Nanobody candidates against nitroreductase from unclassified Chloroflexota

Target, nitroreductase (possibly one domain of the full protein): MEDELVASGRFVRIEARGERTGLARRVTVGFVEDDEGPPGALLVAAGSSDTAWARNLVADPACRVRIGDRSFDAVAEPLEPAEHARAIRGLILRYGTPAEGLGHGPSFRLRPVAESTR

Binder at the start, a 126-residue nanobody: QVQLVESGGGLVQAGGSLRLSCAVSGRTFSEAVFGWFRQAPGKEREFVATISEVLNLLLYADSVKGRFTISRDTAKNMVFLQMNSLKIEDTALYYCAVRNWEGLAIDVDDDDYLYWGQGTQVTVSS

Predicted starting complex, target first:
């Protein structure tokens, strides 16, 4: 499946293990860069703790991230309250009205990990 | 509660066209994200198309891009899939599905779709 929104860098593709199925599951979501975190880290948020992709990351934080022409392995880390507030503010600034409800749900840092694909 | 009823499937020759319809009853249409999925015999169910009203975007699987068009008619509570230039490999049971709006999520695997229709069969013959 081609996803021009990911290729253009407007949205990020996250591939994680499905909580119920154990199979690879994919979501395309908005993001902001984490200017205060490790180089290359991204911040994402779900509107509810009941969303499947958020539950998957809580159950198994290892994920594969695709944005633009880059792909990398990452660990999803829940954000602390101050980081959450910063992430939500950034998402609202970048995407506007669609992001205004995201503060009610969980948020994560997608932290790149050292390449170890061999 | 949302109920989805697909129609418009049938037998069609390769190169032909069909228009699938999905009648939607229940919650307001403006907050839902709709998708079409299909399942061929012996294969896993696969994504075909989604319409994200919040982002005003349409998304298609590579195998159908340029041939299929998803649309909706909010006044009639309908979602459509116009299928042109049909191929034998498009033969499948086609499902309409809906999920809750989740802010910035614009497509998801089928795990996030909460309500599904029973499907309408499309058979493409040579």
């Amino acid at each position: 499946m081609e996803d021009e929104l990911v290729a253009s860098g407007r949205f990020v593709r996250i591939e994680a293990r499905g909580e119920r199925t154990g199979l690879a599951r994919r979501v395309t979501v908005g993001f902001v860069e984490d200017d205060e975190g490790p180089p290359g880290a991204l911040l994402v948020a779900a509107g509810s703790s009941d969303t499947a992709w958020a539950r998957n990351l809580v159950a198994d934080p290892a994920c594969r991230v695709r944005i633009g022409d880059r792909s990398f392995d990452a660990v999803a880390e829940p954000l602390e309250p101050a980081e959450h507030a910063r992430a939500i503010r950034g998402l609202i600034l970048r995407y506007g009205t669609p992001a205004e409800g995201l503060g009610h749900g969980p948020s994560f840092r997608l932290r790149p990990v050292a390449e170890s694909t061999r | 509660q949302v109920q989805l009823v697909e129609s418009g499937g049938g037998l069609v020759q390769a190169g032909g066209s069909l228009r699938l319809s999905c009648a939607v009853s229940g919650r307001t249409f403006s907050e839902a994200v709709f998708g079409w999925f299909r399942q061929a015999p012996g294969k896993e169910r696969e994504f075909v198309a989604t319409i994200s009203e919040v982002l005003n975007l349409l998304l298609y699987a590579d195998s159908v891009k340029g041939r299929f068009t998803i649309s909706r008619d909010t006044a009639k509570n309908m979602v459509f899939l116009q299928m042109n230039s049909l191929k034998i490999e498009d033969t499948a049971l086609y499902y309409c599905a809906v999920r809750n709006w989740e802010g910035l999520a614009i497509d998801v695997d089928d795990d996030d779709y909460l309500y599904w229709g029973q499907g309408t069969q499309v058979t493409v013959s040579s």

Nitroreductases are enzymes that reduce nitro groups. The target surface discussed here combined three kinds of chemistry. Its helices offered greasy and aromatic residues (L5, W53, L91, Y95, P98, A99, L102), and its strands brought two arginines, R25 and R26, next to V27, T28 and V29. The loops added D3, R10, F11, R20, G30, G47 and T51. No binder in this document was made or tested in a laboratory; the structures are computed and the binding effects are predicted.

The starting binder had no reliably predicted placement on the target. Each candidate was built on the running best and replaced it only when predicted to bind better. Residues are numbered sequentially along each chain, not by an antibody scheme.

1. The first candidate carried A to Y at position 105 and V to I at position 108, both in CDR3. The pair was expected to leave affinity for the target about intact, so the starting binder remained the running best. Neither the old nor the new residues could be placed reliably against the target, so the contacts do not explain the tie.

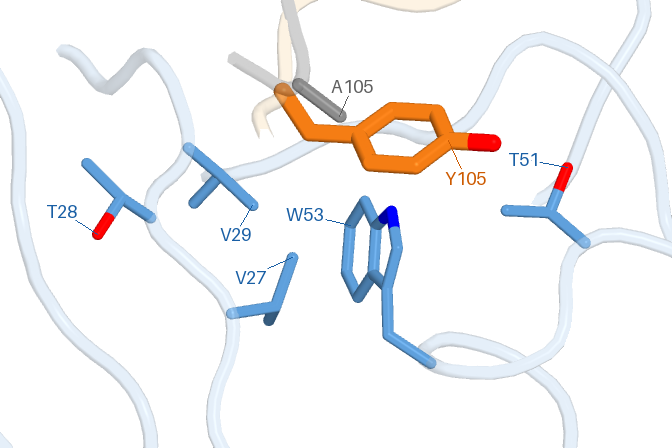
Close-up of A105Y, with the old side chain in gray, the new one in orange and target residues V27, T28, V29, T51 and W53 in blue. Dashes in these pictures mark polar contacts in a single prediction; the text follows the consensus of the predictions, so the two can differ.

2. This candidate combined S to L at position 52 and L to A at position 57, in CDR2, with D to E at position 107 and D to Y at position 109, in CDR3. Taken together, the four mutations appeared to favor binding, and all were carried forward. In the new model, binder A57 lay against target L5, and E107 came lightly near V27, T51 and W53. Y109 covered R25 and R26 and hydrogen-bonded to the backbone of R26, while L52 made no lasting contact. The starting binder had no dependable pose to compare, so the gain cannot be assigned to one mutation.

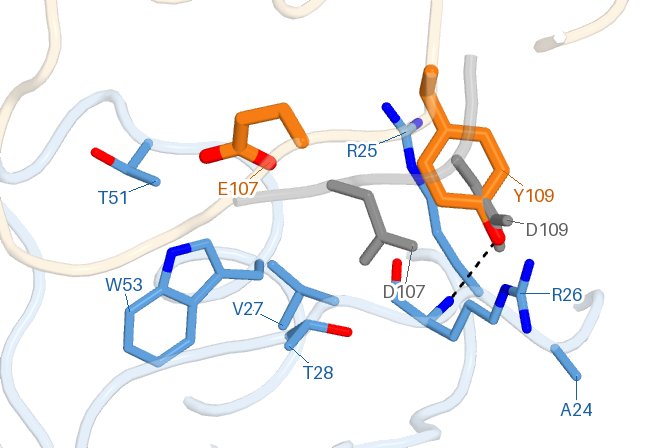
Close-up of D107E and D109Y near target residues R25, R26, V27, T51 and W53.

3. Here E became D at position 31 in CDR1, and L became D at position 59 in CDR2. Binding strength for this variant seemed lower than for the running best, which was kept. E31 had lightly touched target T97 and P98, and D31 lost that contact. L59 had rested on target D3; D59 formed a salt bridge with R26 but also sat close to D3. Repulsion between those two acids may have offset the new salt bridge.

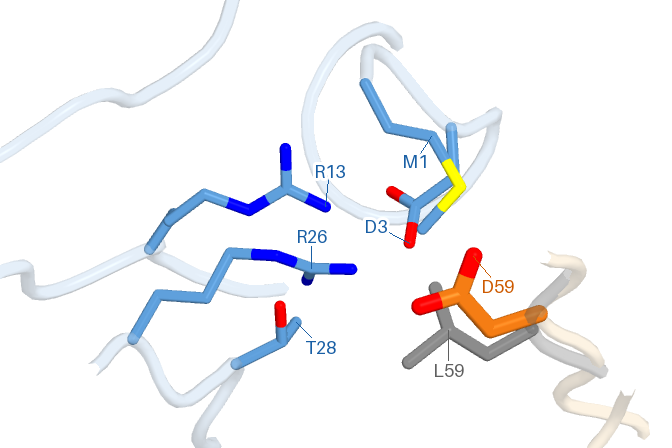
Close-up of L59D near target residues D3, R13, R26 and T28.

4. The next candidate had L to M at position 58 and L to V at position 59, in CDR2, plus L to M at position 104 and Y to W at position 109, in CDR3. Against the running best, it likely lost on binding by a wide margin and was dropped. Before the change, L104 sat against target L91 and Y95 and shared a backbone hydrogen bond with G30, while Y109 held R25 and R26. L58 and L59 were both near D3. The variant could not be placed reliably, so there are no new contacts to show which substitution did the damage.

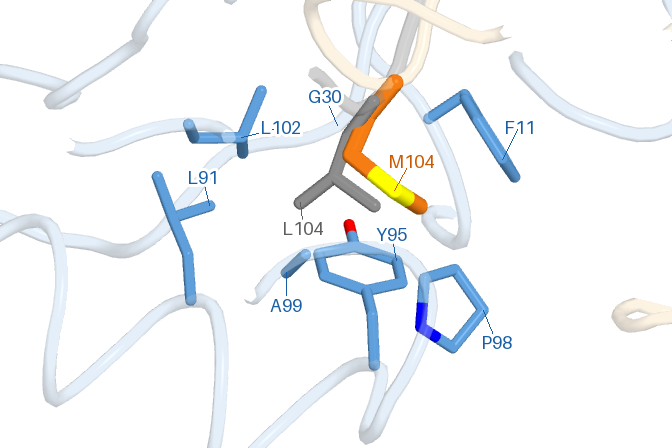
Close-up of L104M near target residues G30, L91, Y95, P98 and L102.

5. Four CDR3 mutations came together: N to R at position 100, L to G at position 104, I to N at position 106 and D to S at position 111. The set was expected to lower affinity for the target sharply, and the running best stayed. N100 had no lasting contact to lose. L104 had filled the area by L91 and Y95, I106 had lain against F11, and D111 had paired with R25. The replacements offered less greasy surface and no acid at 111, a plausible reason for the loss, although the variant had no trustworthy pose.

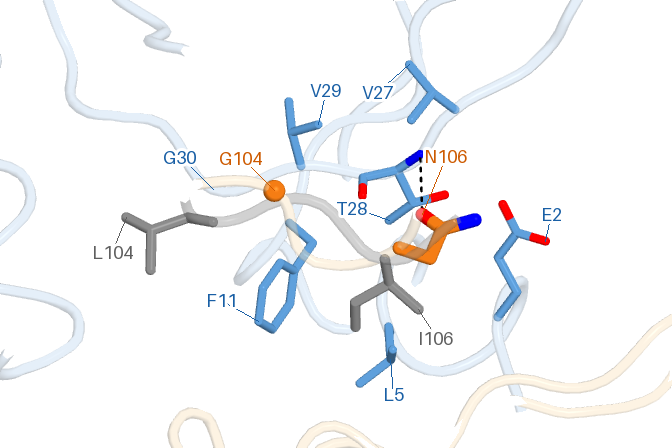
Close-up of L104G and I106N near target residues F11, V27, T28 and G30.

6. This candidate paired E to W at position 53 in CDR2 with E to D at position 102 in CDR3. Taken together, the two mutations appeared to favor binding, and both were carried forward. Neither E53 nor W53 of the binder made a lasting contact. E102 had only brushed target G47, whereas D102 lay against T51 and hydrogen-bonded to target W53. Binder L52 also settled against F11. The shorter acid may have suited this polar spot better, but W53 was not tested separately.

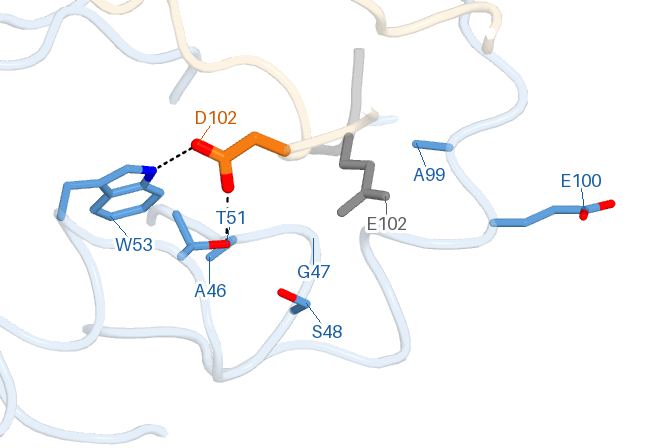
Close-up of E102D near target residues G47, S48, T51 and W53.

7. The mutations were E to N at position 31 and F to V at position 34, in CDR1, V to S at position 54 in CDR2, and W to A at position 101 in CDR3. Binding strength for this variant seemed much higher than for the running best, and all four were carried forward. Only S54 gained a direct contact, against target P98. Elsewhere, binder L55 reached F11 and L104 reached P98 and A99, while D62 left M1. The added greasy contact may account for part of the gain; what each mutation contributed is unknown.

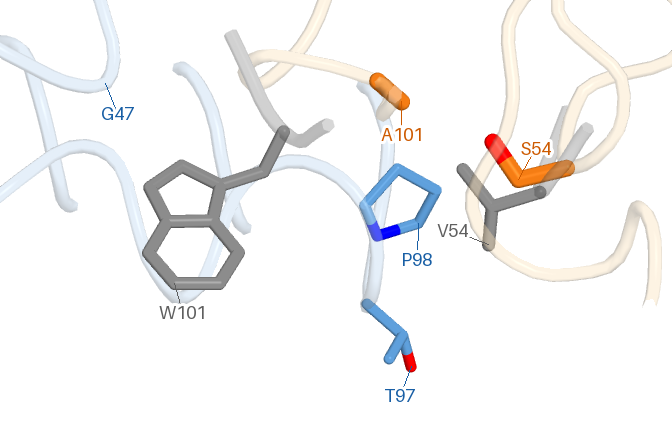
Close-up of V54S and W101A near target residues G47, T97 and P98.

8. Here L became I at position 58 in CDR2, while CDR3 took G to L at position 103, Y to F at position 109 and D to K at position 112. Against the running best, this set likely lost on binding by a wide margin and was not kept. L58 and G103 had made only light contacts, but Y109 had hydrogen-bonded to the R26 backbone and D112 had paired with R25. F109 has no hydroxyl and K112 would repel an arginine, which may explain the drop. The variant itself had no dependable pose.

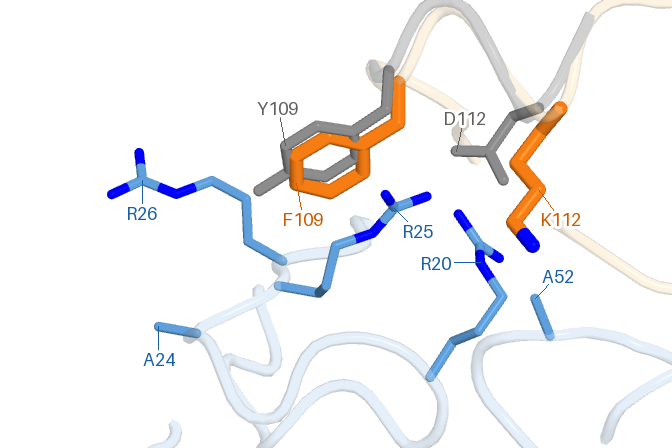
Close-up of Y109F and D112K, laid onto the earlier design's pose, near target residues R20, R25 and R26.

9. Two mutations were combined: L to Y at position 52 in CDR2 and Y to L at position 109 in CDR3. The pair was expected to lower affinity for the target sharply, so the running best was unchanged. Y52 moved from F11 to P98, and the contacts of S54 with P98 and L55 with F11 disappeared. L109 still touched R25 but lost R26 and its backbone hydrogen bond. Leucine has no polar group to replace the tyrosine hydroxyl, a likely part of the loss.

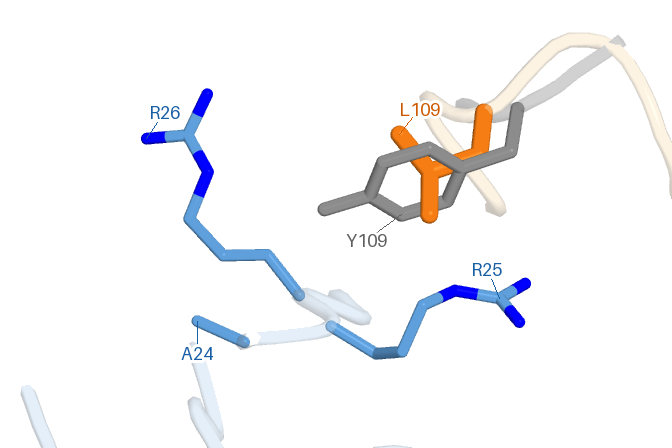
Close-up of Y109L near target residues A24, R25 and R26.

10. This candidate had L to V at position 55 in CDR2, with D to S at position 102, G to A at position 103 and E to R at position 107 in CDR3. Taken together, the mutations appeared to disfavor binding strongly, and none was kept. V55 kept its backbone hydrogen bond to R10 and its contact with F11 but lost Y95 and P98. S102 lost the hydrogen bonds D102 had made to T51 and the G47 backbone. A103 made only light contacts, and R107 gained a hydrogen bond to T51. Valine's smaller side chain probably covered less of the greasy patch.

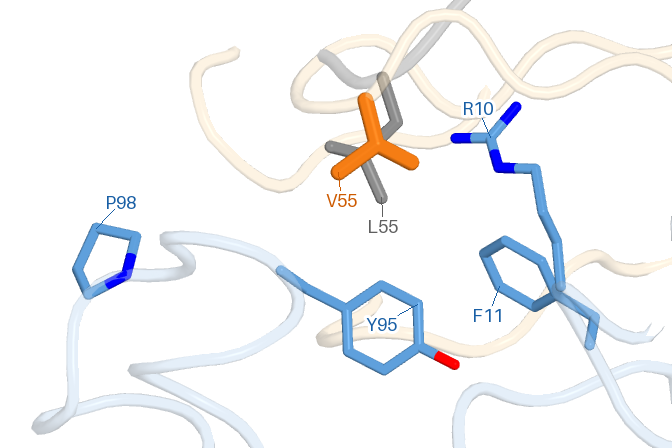
Close-up of L55V near target residues R10, F11, Y95 and P98.

11. In CDR3, Y became N at position 109 and D became N at position 111. Binding strength for this variant seemed far lower than for the running best, which was retained. N109 only grazed R25 and R26, without the former hydrogen bond. N111 lost the salt bridges to R20 and R25, and neighboring D112 lost its own to R25. New contacts from D62 to M1 and K65 to the E2 backbone did not make up for this. Asparagine carries no charge, so it could not pair with the arginines as aspartate had.

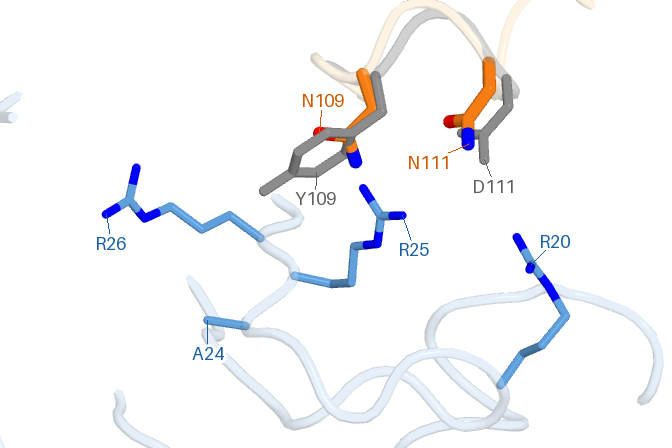
Close-up of Y109N and D111N near target residues R20, R25 and R26.

12. The mutations were S to A at position 54, L to I at position 55 and L to I at position 58, in CDR2, and L to D at position 104 in CDR3. Against the running best, the set likely lost on binding, and it was dropped. A54 no longer touched P98, I55 lost R10 and P98, and I58 kept only a light touch on L5. D104 gained a hydrogen bond to the G30 backbone but gave up L91, Y95, P98, A99 and L102. A charged side chain is a poor match for that greasy pocket, a probable contributor to the loss.

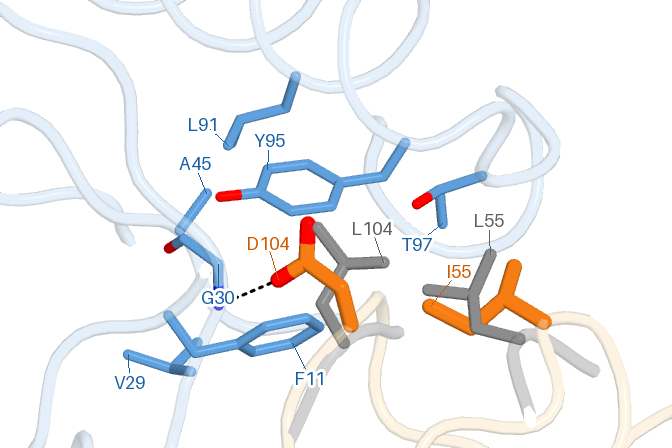
Close-up of L104D and L55I near target residues F11, G30, L91 and Y95.

13. This candidate had L to P at position 58 in CDR2, with N to E at position 100, D to K at position 112 and L to D at position 114 in CDR3. The set was expected to lower affinity for the target, and the running best stayed. P58 kept the light contacts with D3 and L5, and positions 100 and 114 had no lasting contact before or after. K112 replaced a salt bridge to R25 with a like charge, the clearest likely cause. Contacts from L104 to L91 and A105 to W53 also disappeared.

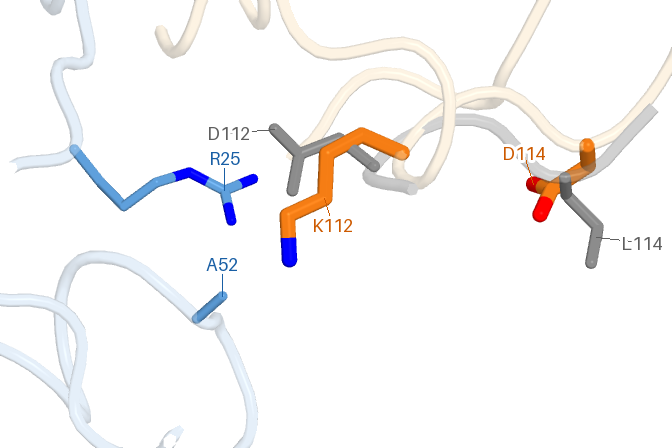
Close-up of D112K and L114D near target residues R25 and A52.

14. Two CDR2 positions changed: L to N at position 55 and L to H at position 59. Taken together, the mutations appeared to disfavor binding strongly, and neither was kept. L55 had lain against F11, Y95 and P98, with a backbone hydrogen bond to R10, and L59 had rested on D3. Polar N55 would suit the greasy patch poorly, which may explain the loss, but the variant had no reliable pose.

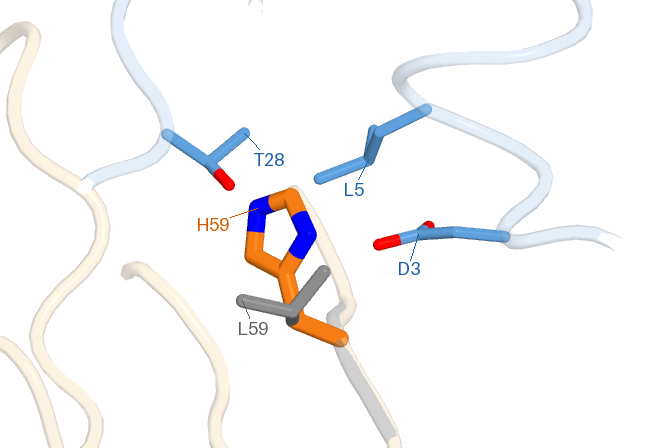
Close-up of L59H, laid onto the earlier design's pose, near target residues D3, L5 and T28.

15. This candidate combined L to V at position 55 and L to D at position 59, in CDR2, with L to I at position 104 and D to N at position 111, in CDR3. Binding strength for this variant seemed far lower than for the running best, and it was not kept. V55 touched F11, Y95 and P98 only lightly and lost R10. I104 lost L91 and A99, and N111 kept just a faint contact with R25. D59 gained a salt bridge with R13 and a hydrogen bond to T28, evidently not enough to compensate. Losing the charge at 111 probably contributed.

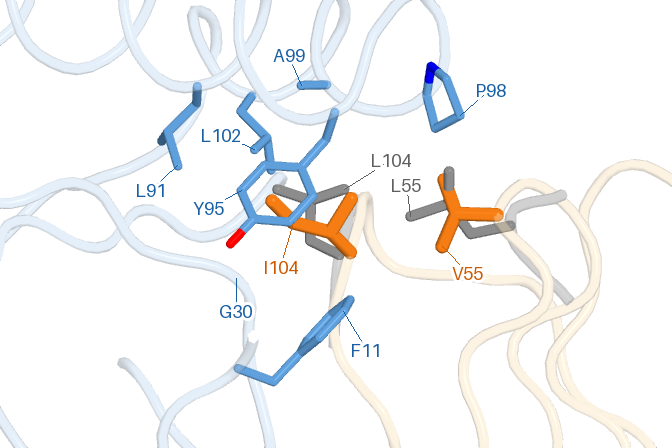
Close-up of L104I and L55V near target residues F11, G30, L91, Y95, P98 and A99.

The best design overall was therefore candidate 7, which also carried the mutations from candidates 2 and 6. It was predicted to bind far better than the starting binder, with a confidently modelled interface.

Final binder: QVQLVESGGGLVQAGGSLRLSCAVSGRTFSNAVVGWFRQAPGKEREFVATILWSLNALLYADSVKGRFTISRDTAKNMVFLQMNSLKIEDTALYYCAVRNADGLAIEVYDDDYLYWGQGTQVTVSS

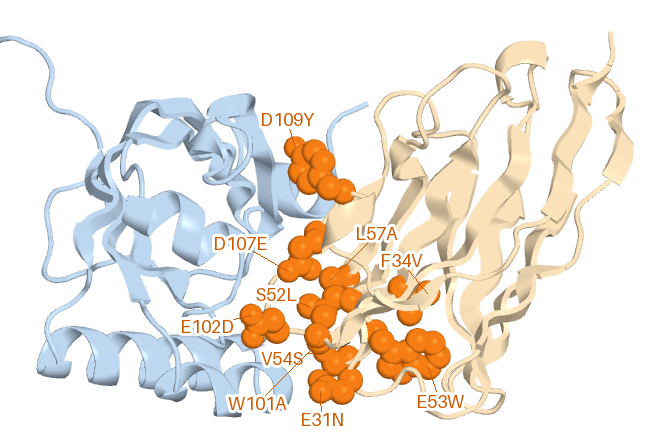
The whole final complex, with the target in pale blue, the binder in pale orange and the side chains that differ from the start as orange spheres.

What this target wants from a binder

The predictions favor a greasy center flanked by polar and acidic contacts. Leucine at 104 filled the pocket formed by L91, Y95, P98, A99 and L102, and leucine at 55 covered F11, Y95 and P98. Every replacement tried at either position, including the similar valine and isoleucine, came in a losing set. Leucine at 52 and isoleucine at 106 added contact with F11.

At the arginine edge, the predictions favor tyrosine at 109, which both covered R25 and R26 and hydrogen-bonded to the R26 backbone; W, F, L and N all came in losing sets. They also favor aspartate at 111 and 112, facing R20 and R25. Neutral residues at 111 and lysine at 112 are best avoided. Aspartate at 102 suited the polar spot by G47 and T51, and serine at 54 suited P98.

Position 59 calls for caution: aspartate there found new arginine partners twice, yet both sets were predicted to bind worse. Every candidate changed at least two residues, so these preferences are patterns across combinations, not measured effects of single mutations.